The starting design is a 71-residue minibinder that lays its first strand along an exposed strand of the target, a TNase-like domain-containing protein from Sauria. Its two helices flank this pairing, and its tail runs beside the target's N-terminus.

Target: MYIILGNSNGLLLVRLAGVELTSDGVIWLKEEMKPSQMIWFQLLGRKESALDCFVIVKKGRFSSICLNEEILRQGLGKTVCIEGLAHESWIYWKLHKRLLQAEMKAVKKRKGIWKEETFIEKLKEHISNYRFIQKLKQFAIWLRNRL

Starting design: MSFEAILRELRERIEKIIDDYEPDDVIRIMFELEDGYLSVYVESSKGRLKRKVPLDPKQVEEWRNALVTVE

Predicted starting complex, target first:
Amino acid sequence: MYIILGNSNGLLLVRLAGVELTSDGVIWLKEEMKPSQMIWFQLLGRKESALDCFVIVKKGRFSSICLNEEILRQGLGKTVCIEGLAHESWIYWKLHKRLLQAEMKAVKKRKGIWKEETFIEKLKEHISNYRFIQKLKQFAIWLRNRL
Amino acid sequence: MSFEAILRELRERIEKIIDDYEPDDVIRIMFELEDGYLSVYVESSKGRLKRKVPLDPKQVEEWRNALVTVE
């Protein structure tokens, strides 16, 4: 799933890092991105010709939103691993934690995909992914402490 | 200069900066369309690009229509 700047020829091929979009998420994203807004991308990884980024859009003079988090907050996607960053780094865990927190708000408020499927099945899948990430996080802390 | 040629030039310049991307490098890419100018800023530990491209009204409309997600 890609964000393409330059519709006719493509300027950048961008993916929302750490997010697996739904079809409703794609529709929301198309409506949310306005060409007159300041848009910036924090590059987190590169795979083939695509850039895995956090995408931030300025909404007003003093406000902005991160599209990666807002998609999750609206229940329009699911959190996945951020590719291209070392899973041991603090920057990886800080960013991944932000995404999980946004997703948990959508779960709590029953938004998007969290209102249409059985709660228990979604919870089992989410907990399994969370436990794997927590194990990687604890390994990263253990490794850092041995310096 | 056509819109496609502008995009191609920008893509090439951006790709040169990110070709030496390292996992610990923080790269930021910013776009802003204001008053008929497309501002492009790319910053990394190895260099930066700062470009302000004038767009005519037709090219402004093409930029507005180009900001779309596609798979």
């Amino acid at each position: 799933m890609y964000i393409i700047l330059g519709n006719s020829n493509g300027l950048l091929l961008v993916r929302l890092a750490g997010v697996e979009l739904t079809s409703d998420g794609v529709i929301w994203l198309k409506e949310e991105m306005k060409p007159s807004q300041m848009i910036w991308f924090q590059l987190l990884g590169r795979k083939e010709s695509a850039l895995d980024c956090f995408v931030i859009v300025k909404k007003g003079r003093f406000s902005s939103i991160c599209l990666n988090e807002e998609i999750l907050r609206q229940g329009l996607g699911k959190t996945v691993c951020i590719e291209g960053l070392a899973h041991e780094s603090w920057i990886y865990w800080k960013l991944h934690k932000r995404l999980l927190q946004a997703e948990m708000k959508a779960v709590k408020k029953r938004k998007g995909i969290w209102k249409e499927e059985t709660f228990i099945e979604k919870l089992k899948e989410h907990i399994s992914n969370y436990r794997f990430i927590q194990k990687l996080k604890q390994f990263a802390i253990w490794l850092r402490n041995r310096l | 200069m056509s819109f496609e040629a502008i995009l191609r030039e920008l893509r090439e310049r951006i790709e040169k900066i990110i070709d030496d991307y390292e996992p610990d490098d923080v790269i930021r890419i910013m776009f802003e369309l204001e008053d008929g100018y497309l501002s492009v800023y790319v910053e990394s530990s190895k260099g930066r690009l700062k470009r302000k491209v004038p767009l005519d009204p037709k090219q402004v409309e093409e930029w507005r229509n180009a900001l779309v997600t596609v798979e």

Binder residues I27, I29 and F31 form backbone hydrogen bonds with target L43, F41 and I39. The first helix covers target L11 and makes salt bridges to target R46. Below, target residues are labelled as such, and all others are the binder's. Every structure and binding outcome here is computed, not measured.

## Mutant 1

Problem: How does I27Q/R64F/E71L, spanning the first strand, second helix and tail, compare with the start?

Solution: It is predicted to bind far worse. Q27 keeps its backbone bond but sets a polar amide against hydrophobic target L43. F64 and L71 add packing, while the salt bridge from E15 to target R46 disappears. No single substitution can be blamed.

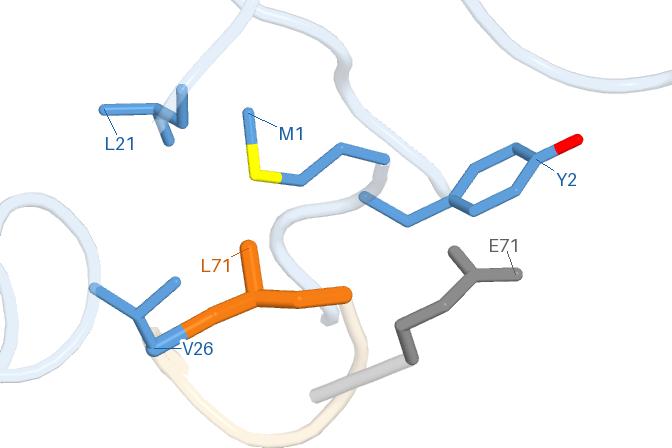
E71L near target M1 and Y2, with the old side chain gray, the new one orange and target residues blue. Here and below, any dashes link polar atoms that lie close in one sampled model; the description keeps to bonds found in a majority of the models.

## Mutant 2

Problem: What does V68S do at the end of the second helix?

Solution: It is expected to help, and becomes the running best. V68 bonded to the backbone of target I4 and touched target K30, whereas S68 lies against target K34. The tail shifts: T69 and E71 now pair with target I4 and Y2, and V70 settles against target V26, L29 and K30. This repacking may explain the gain.

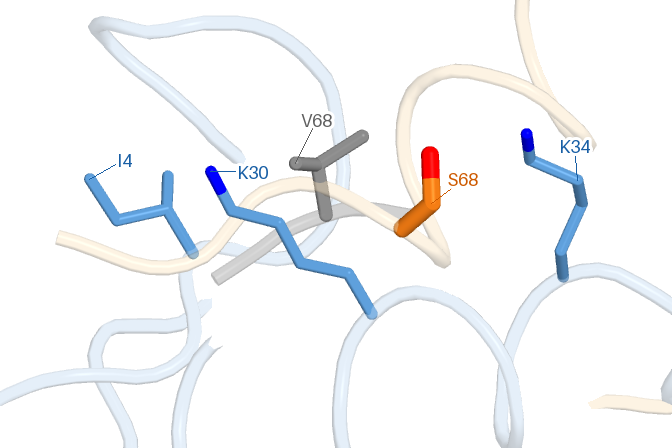
V68S with target I4, K30 and K34.

## Mutant 3

Problem: How does E32V/V70Q/E71L, in the strand and tail, fare?

Solution: It is a poorer predicted binder and is dropped. V32 still touches target M38, but Q70 leaves valine's largely hydrophobic patch for target I4, and L71 loses its hold. A displaced tail is one plausible cause.

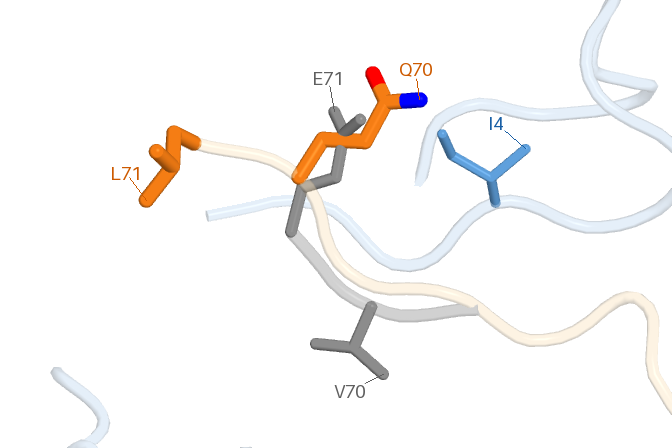
V70Q/E71L near target I4, with the old binder laid onto the new pose.

## Mutant 4

Problem: What follows from M30R in the first strand?

Solution: The predicted effect is negative. Arginine touches target M38 and W40 as methionine did, while Y21 slips off target L43. The local contacts do not explain the loss.

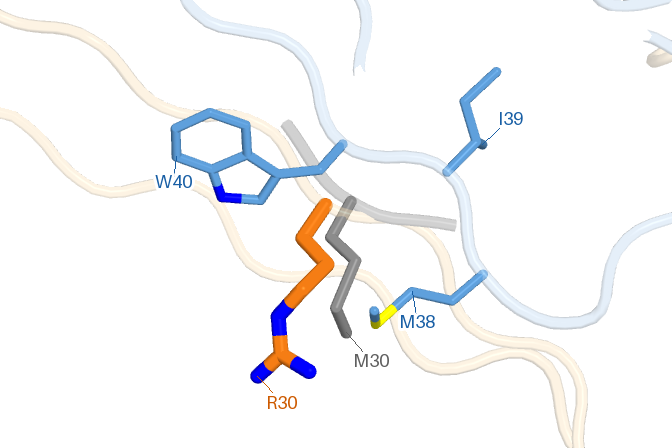
M30R with target M38 and W40.

## Mutant 5

Problem: What happens when E32K/E71Q removes acids from the strand and tail?

Solution: Predicted binding is about the same, so the running best stands. K32 still meets target M38, and Q71 keeps the backbone bond to target Y2. Neither contact requires a negative charge.

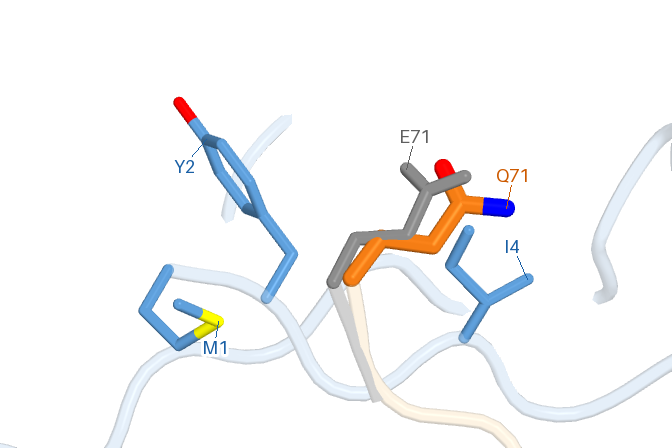
E71Q with target M1, Y2 and I4.

## Mutant 6

Problem: How does L67M in the second helix compare?

Solution: The predicted effect is neutral, and leucine stays. Flexible methionine keeps the contact with target L5 and also reaches target I39, so either hydrophobic side chain seems to fit.

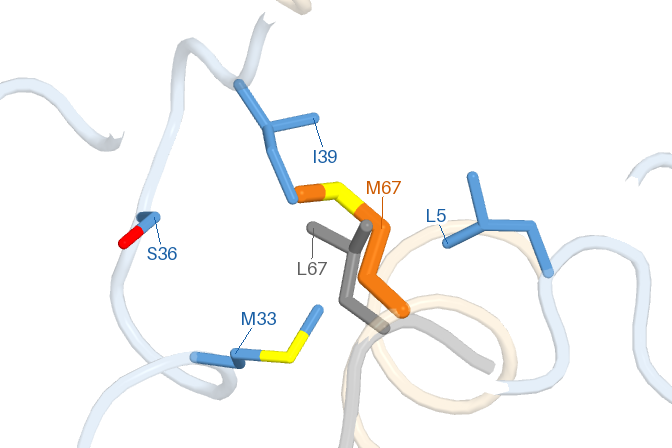
L67M with target L5 and I39.

## Mutant 7

Problem: What does Y21S/T69S/V70I do in the loop before the strand and in the tail?

Solution: It is level by the score and is not kept. S69 and I70 preserve the tail's contacts. S21 gives up tyrosine's hold on target L43 and L44, and E15 loses its salt bridge, so these may be dispensable here or offset by the tail substitutions.

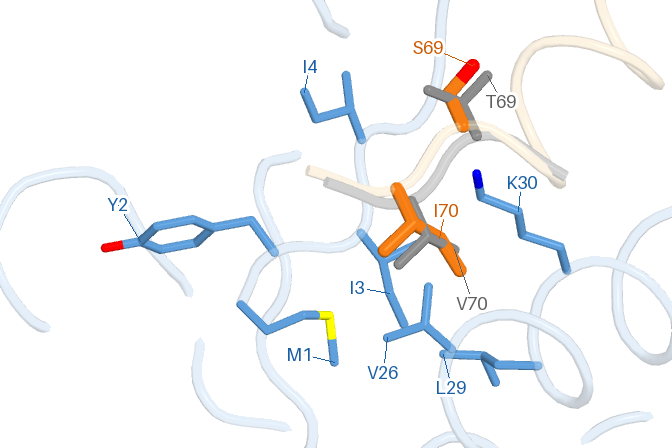
V70I/T69S with target I4, V26, L29 and K30.

## Mutant 8

Problem: How does L7Y/Y21F/R28M, across the first helix, loop and strand, fare?

Solution: It is predicted to bind far worse and is discarded. The original residues touched target G6, L43, L44 and W40, but the mutant cannot be placed reliably. Tyrosine may be too bulky beside target G6, though that substitution is not isolated.

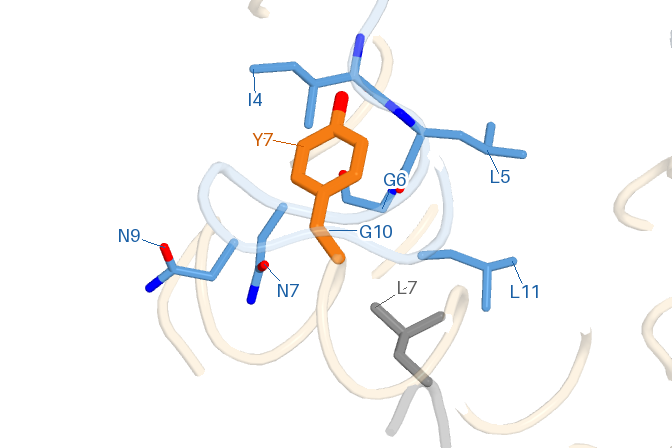
L7Y near target G6 and L11, with the mutant laid onto the earlier design's pose.

## Mutant 9

Problem: What is the effect of I29V in the middle of the strand?

Solution: It is expected to hurt, so isoleucine stays. The backbone bond to target F41 survives, but valine touches target L43 instead of packing against target L12 and F41. Being a carbon shorter, it probably underfills this hydrophobic site.

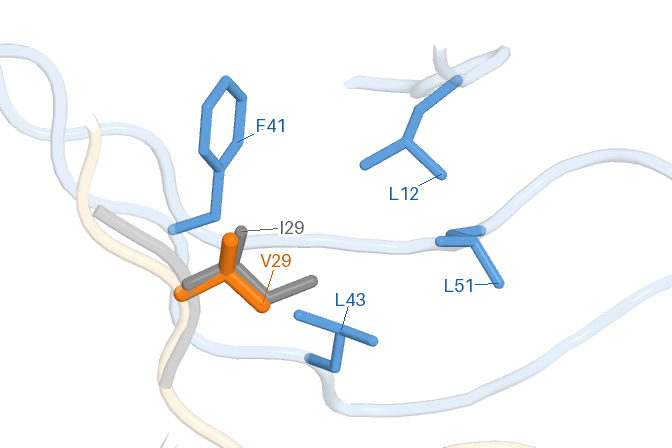
I29V with target L12, F41 and L43.

## Mutant 10

Problem: What comes of I27V/A66L, in the strand and second helix?

Solution: This is a better predicted binder, and both substitutions carry forward. V27 keeps its bond and packing with target L43, while L66 reaches beyond target G6 to target L5. R64 also gains a hydrogen bond to the backbone of target P35. Added hydrophobic contact may contribute, but the credit cannot be divided.

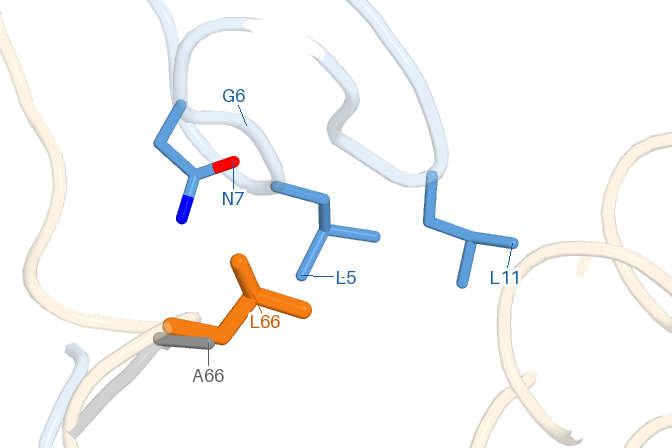
A66L with target L5 and G6.

## Mutant 11

Problem: How does L7V/R28N/T69N, in the first helix, strand and tail, compare?

Solution: It is superior by the score and becomes the running best. V7 touches target G10 as well as target L11, and N28 adds a hydrogen bond to target W40, where arginine only packed. These gains may outweigh N69 losing the backbone bond to target I4.

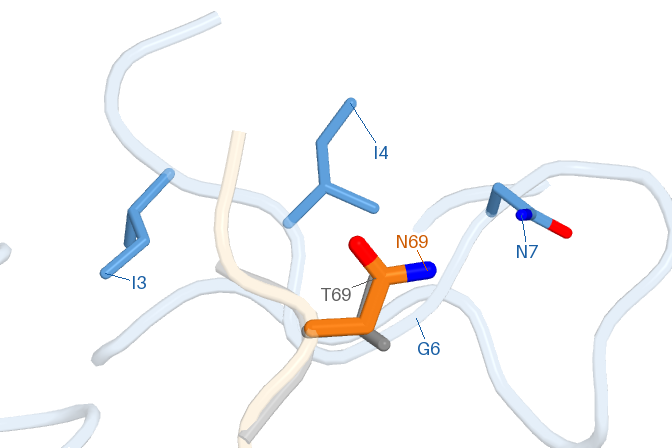
T69N with target I4, G6 and N7.

## Mutant 12

Problem: What does Y21V/R64V/S68Q do in the loop and second helix?

Solution: The predicted effect is negative, and the mutant is set aside. V21 loses the ring's broad contact with target residues 43 to 46, making just a backbone bond to target R46. V64 cannot replace arginine's hydrogen bonds to target K34 and P35, and Q68 only grazes target K34. Both flanks seem to loosen.

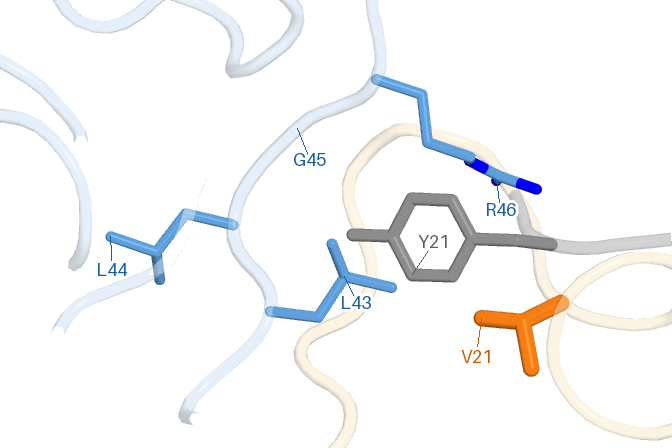
Y21V with target L43, L44, G45 and R46.

## Mutant 13

Problem: How does M30K/E32R/R64Y, in the strand and second helix, fare?

Solution: Predicted binding hardly changes, and nothing is kept. K30 retains contact with target W40, and R32 with target M38. Y64 trades hydrogen bonds for packing on target P35, a ring-against-ring contact that may compensate.

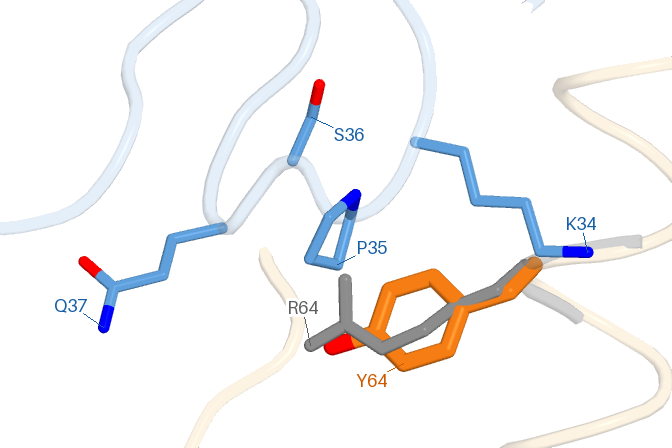
R64Y with target K34 and P35.

## Mutant 14

Problem: What follows from N28D in the strand?

Solution: The predicted effect is neutral, so asparagine remains. Aspartate has a similar shape and also hydrogen-bonds to target W40, suggesting that a short polar side chain suffices, charged or not.

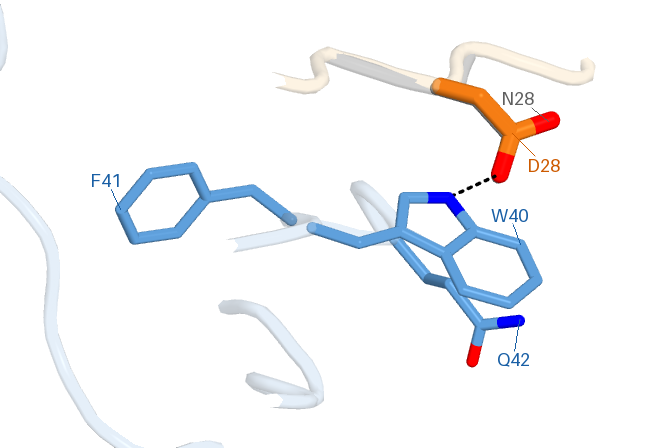
N28D with target W40, F41 and Q42.

## Mutant 15

Problem: What does the charge reversal E71K do at the tail's tip?

Solution: It is an equivalent predicted binder and is not adopted. Glutamate only brushed target Y2 and I4, whereas lysine bonds to the former's backbone and packs against the latter. Charge seems to matter little here.

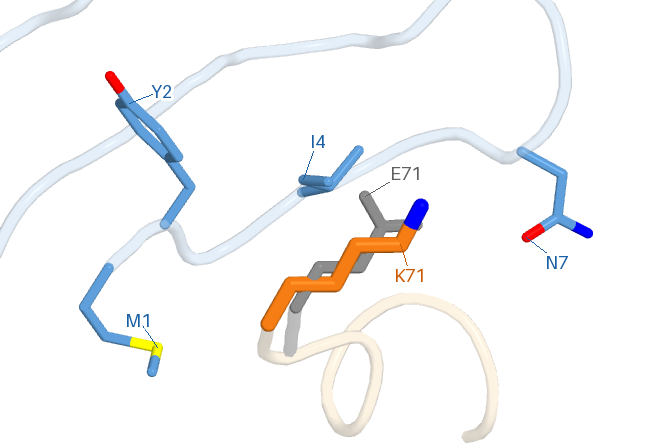
E71K with target Y2 and I4.

## Mutant 16

Problem: How does L10Y in the first helix compare?

Solution: It is far inferior by the score, and leucine stays. Both side chains merely skim target L11, and Y21 loses contact with target G45, which hardly explains so large a drop. The ring may disturb the binder's own packing.

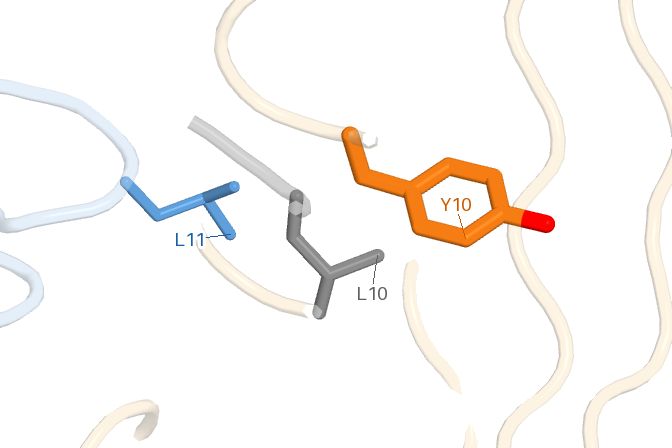
L10Y with target L11.

## Mutant 17

Problem: What happens with M30I in the strand?

Solution: It is predicted to bind about as well, so methionine stays. Isoleucine covers target M38 and W40 with similarly hydrophobic bulk. E61, R64 and N65 lose contacts with target K34 at no evident net cost.

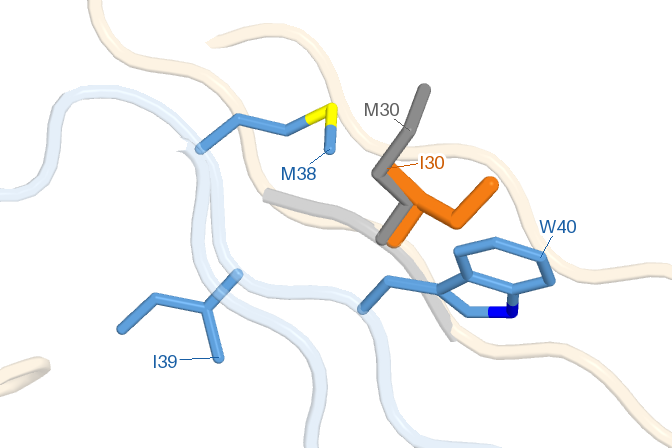
M30I with target M38 and W40.

## Mutant 18

Problem: What is the effect of F31R in the strand?

Solution: It is expected to hurt and is rejected. Arginine keeps the backbone bond to target I39 but leaves target L11, L12 and F41 to hydrogen-bond with the backbone of target K34, P35 and Q37. These bonds apparently cannot repay the loss of a ring in a hydrophobic cluster.

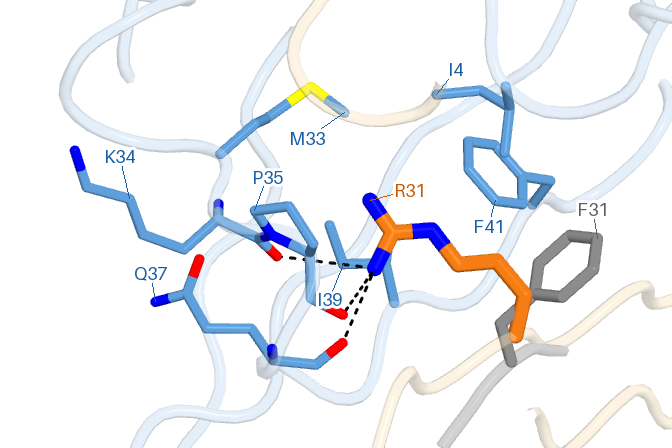
F31R with target K34, P35, Q37, I39 and F41.

## Mutant 19

Problem: How does D19G/R64A, with a substitution in each helix, fare?

Solution: It is a far poorer predicted binder, with no dependable placement on the target. D19 only grazed target R46, but glycine may destabilize its helix. Alanine cannot make arginine's bonds to target K34 and P35. Either change could contribute.

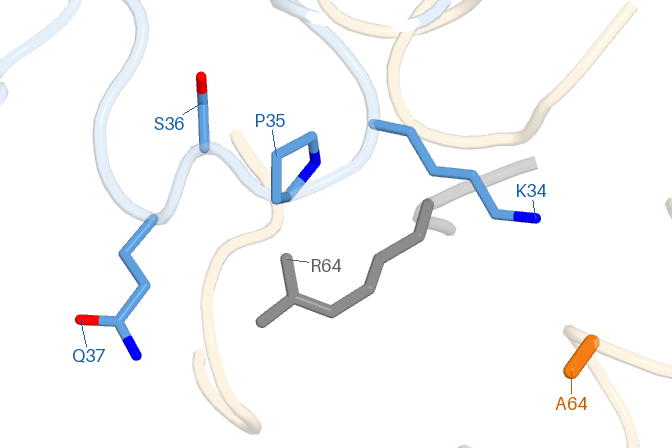
R64A near target K34 and P35, with the mutant laid onto the earlier design's pose.

## What the predictions favor

The best design overall is mutant 11, carrying L7V/I27V/R28N/A66L/V68S/T69N. It is predicted to bind far better than the start, with a confidently modelled interface.

Final design: MSFEAIVRELRERIEKIIDDYEPDDVVNIMFELEDGYLSVYVESSKGRLKRKVPLDPKQVEEWRNLLSNVE

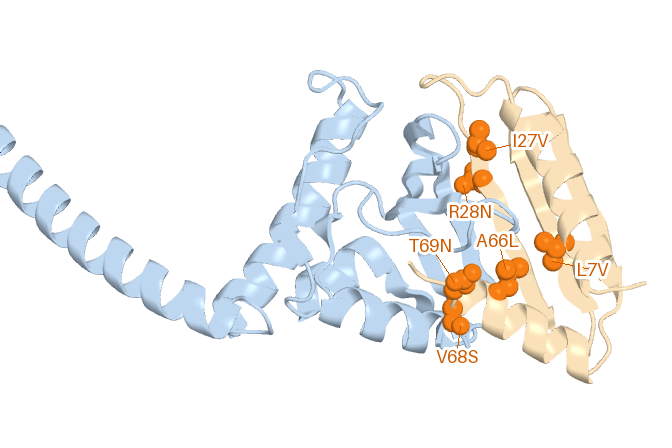
The final complex, with the target pale blue, the binder pale orange and side chains that differ from the start as orange spheres.

The predictions favor a strand paired with target residues 37 to 43. Its clearest needs are I29 and F31, hydrophobic side chains large enough to cover target L12 and F41. Beside them, valine at 27 suits target L43, asparagine or aspartate at 28 bonds to target W40, and methionine or isoleucine at 30 covers target M38 and W40.

On the flanks, the favored design has compact V7 against target L11, hydrophobic residues at 66, 67 and 70, and small, polar S68 beside target K34. Y21 and R64 make extensive contacts, though each can be replaced in some combinations. Positions 32 and 71 tolerate either charge.

The predictions argue against valine at 29, arginine at 30 or 31, and tyrosine at 10. Glutamine at 27 or 70, tyrosine at 7 and glycine at 19 are suspect too, but appear only alongside other substitutions.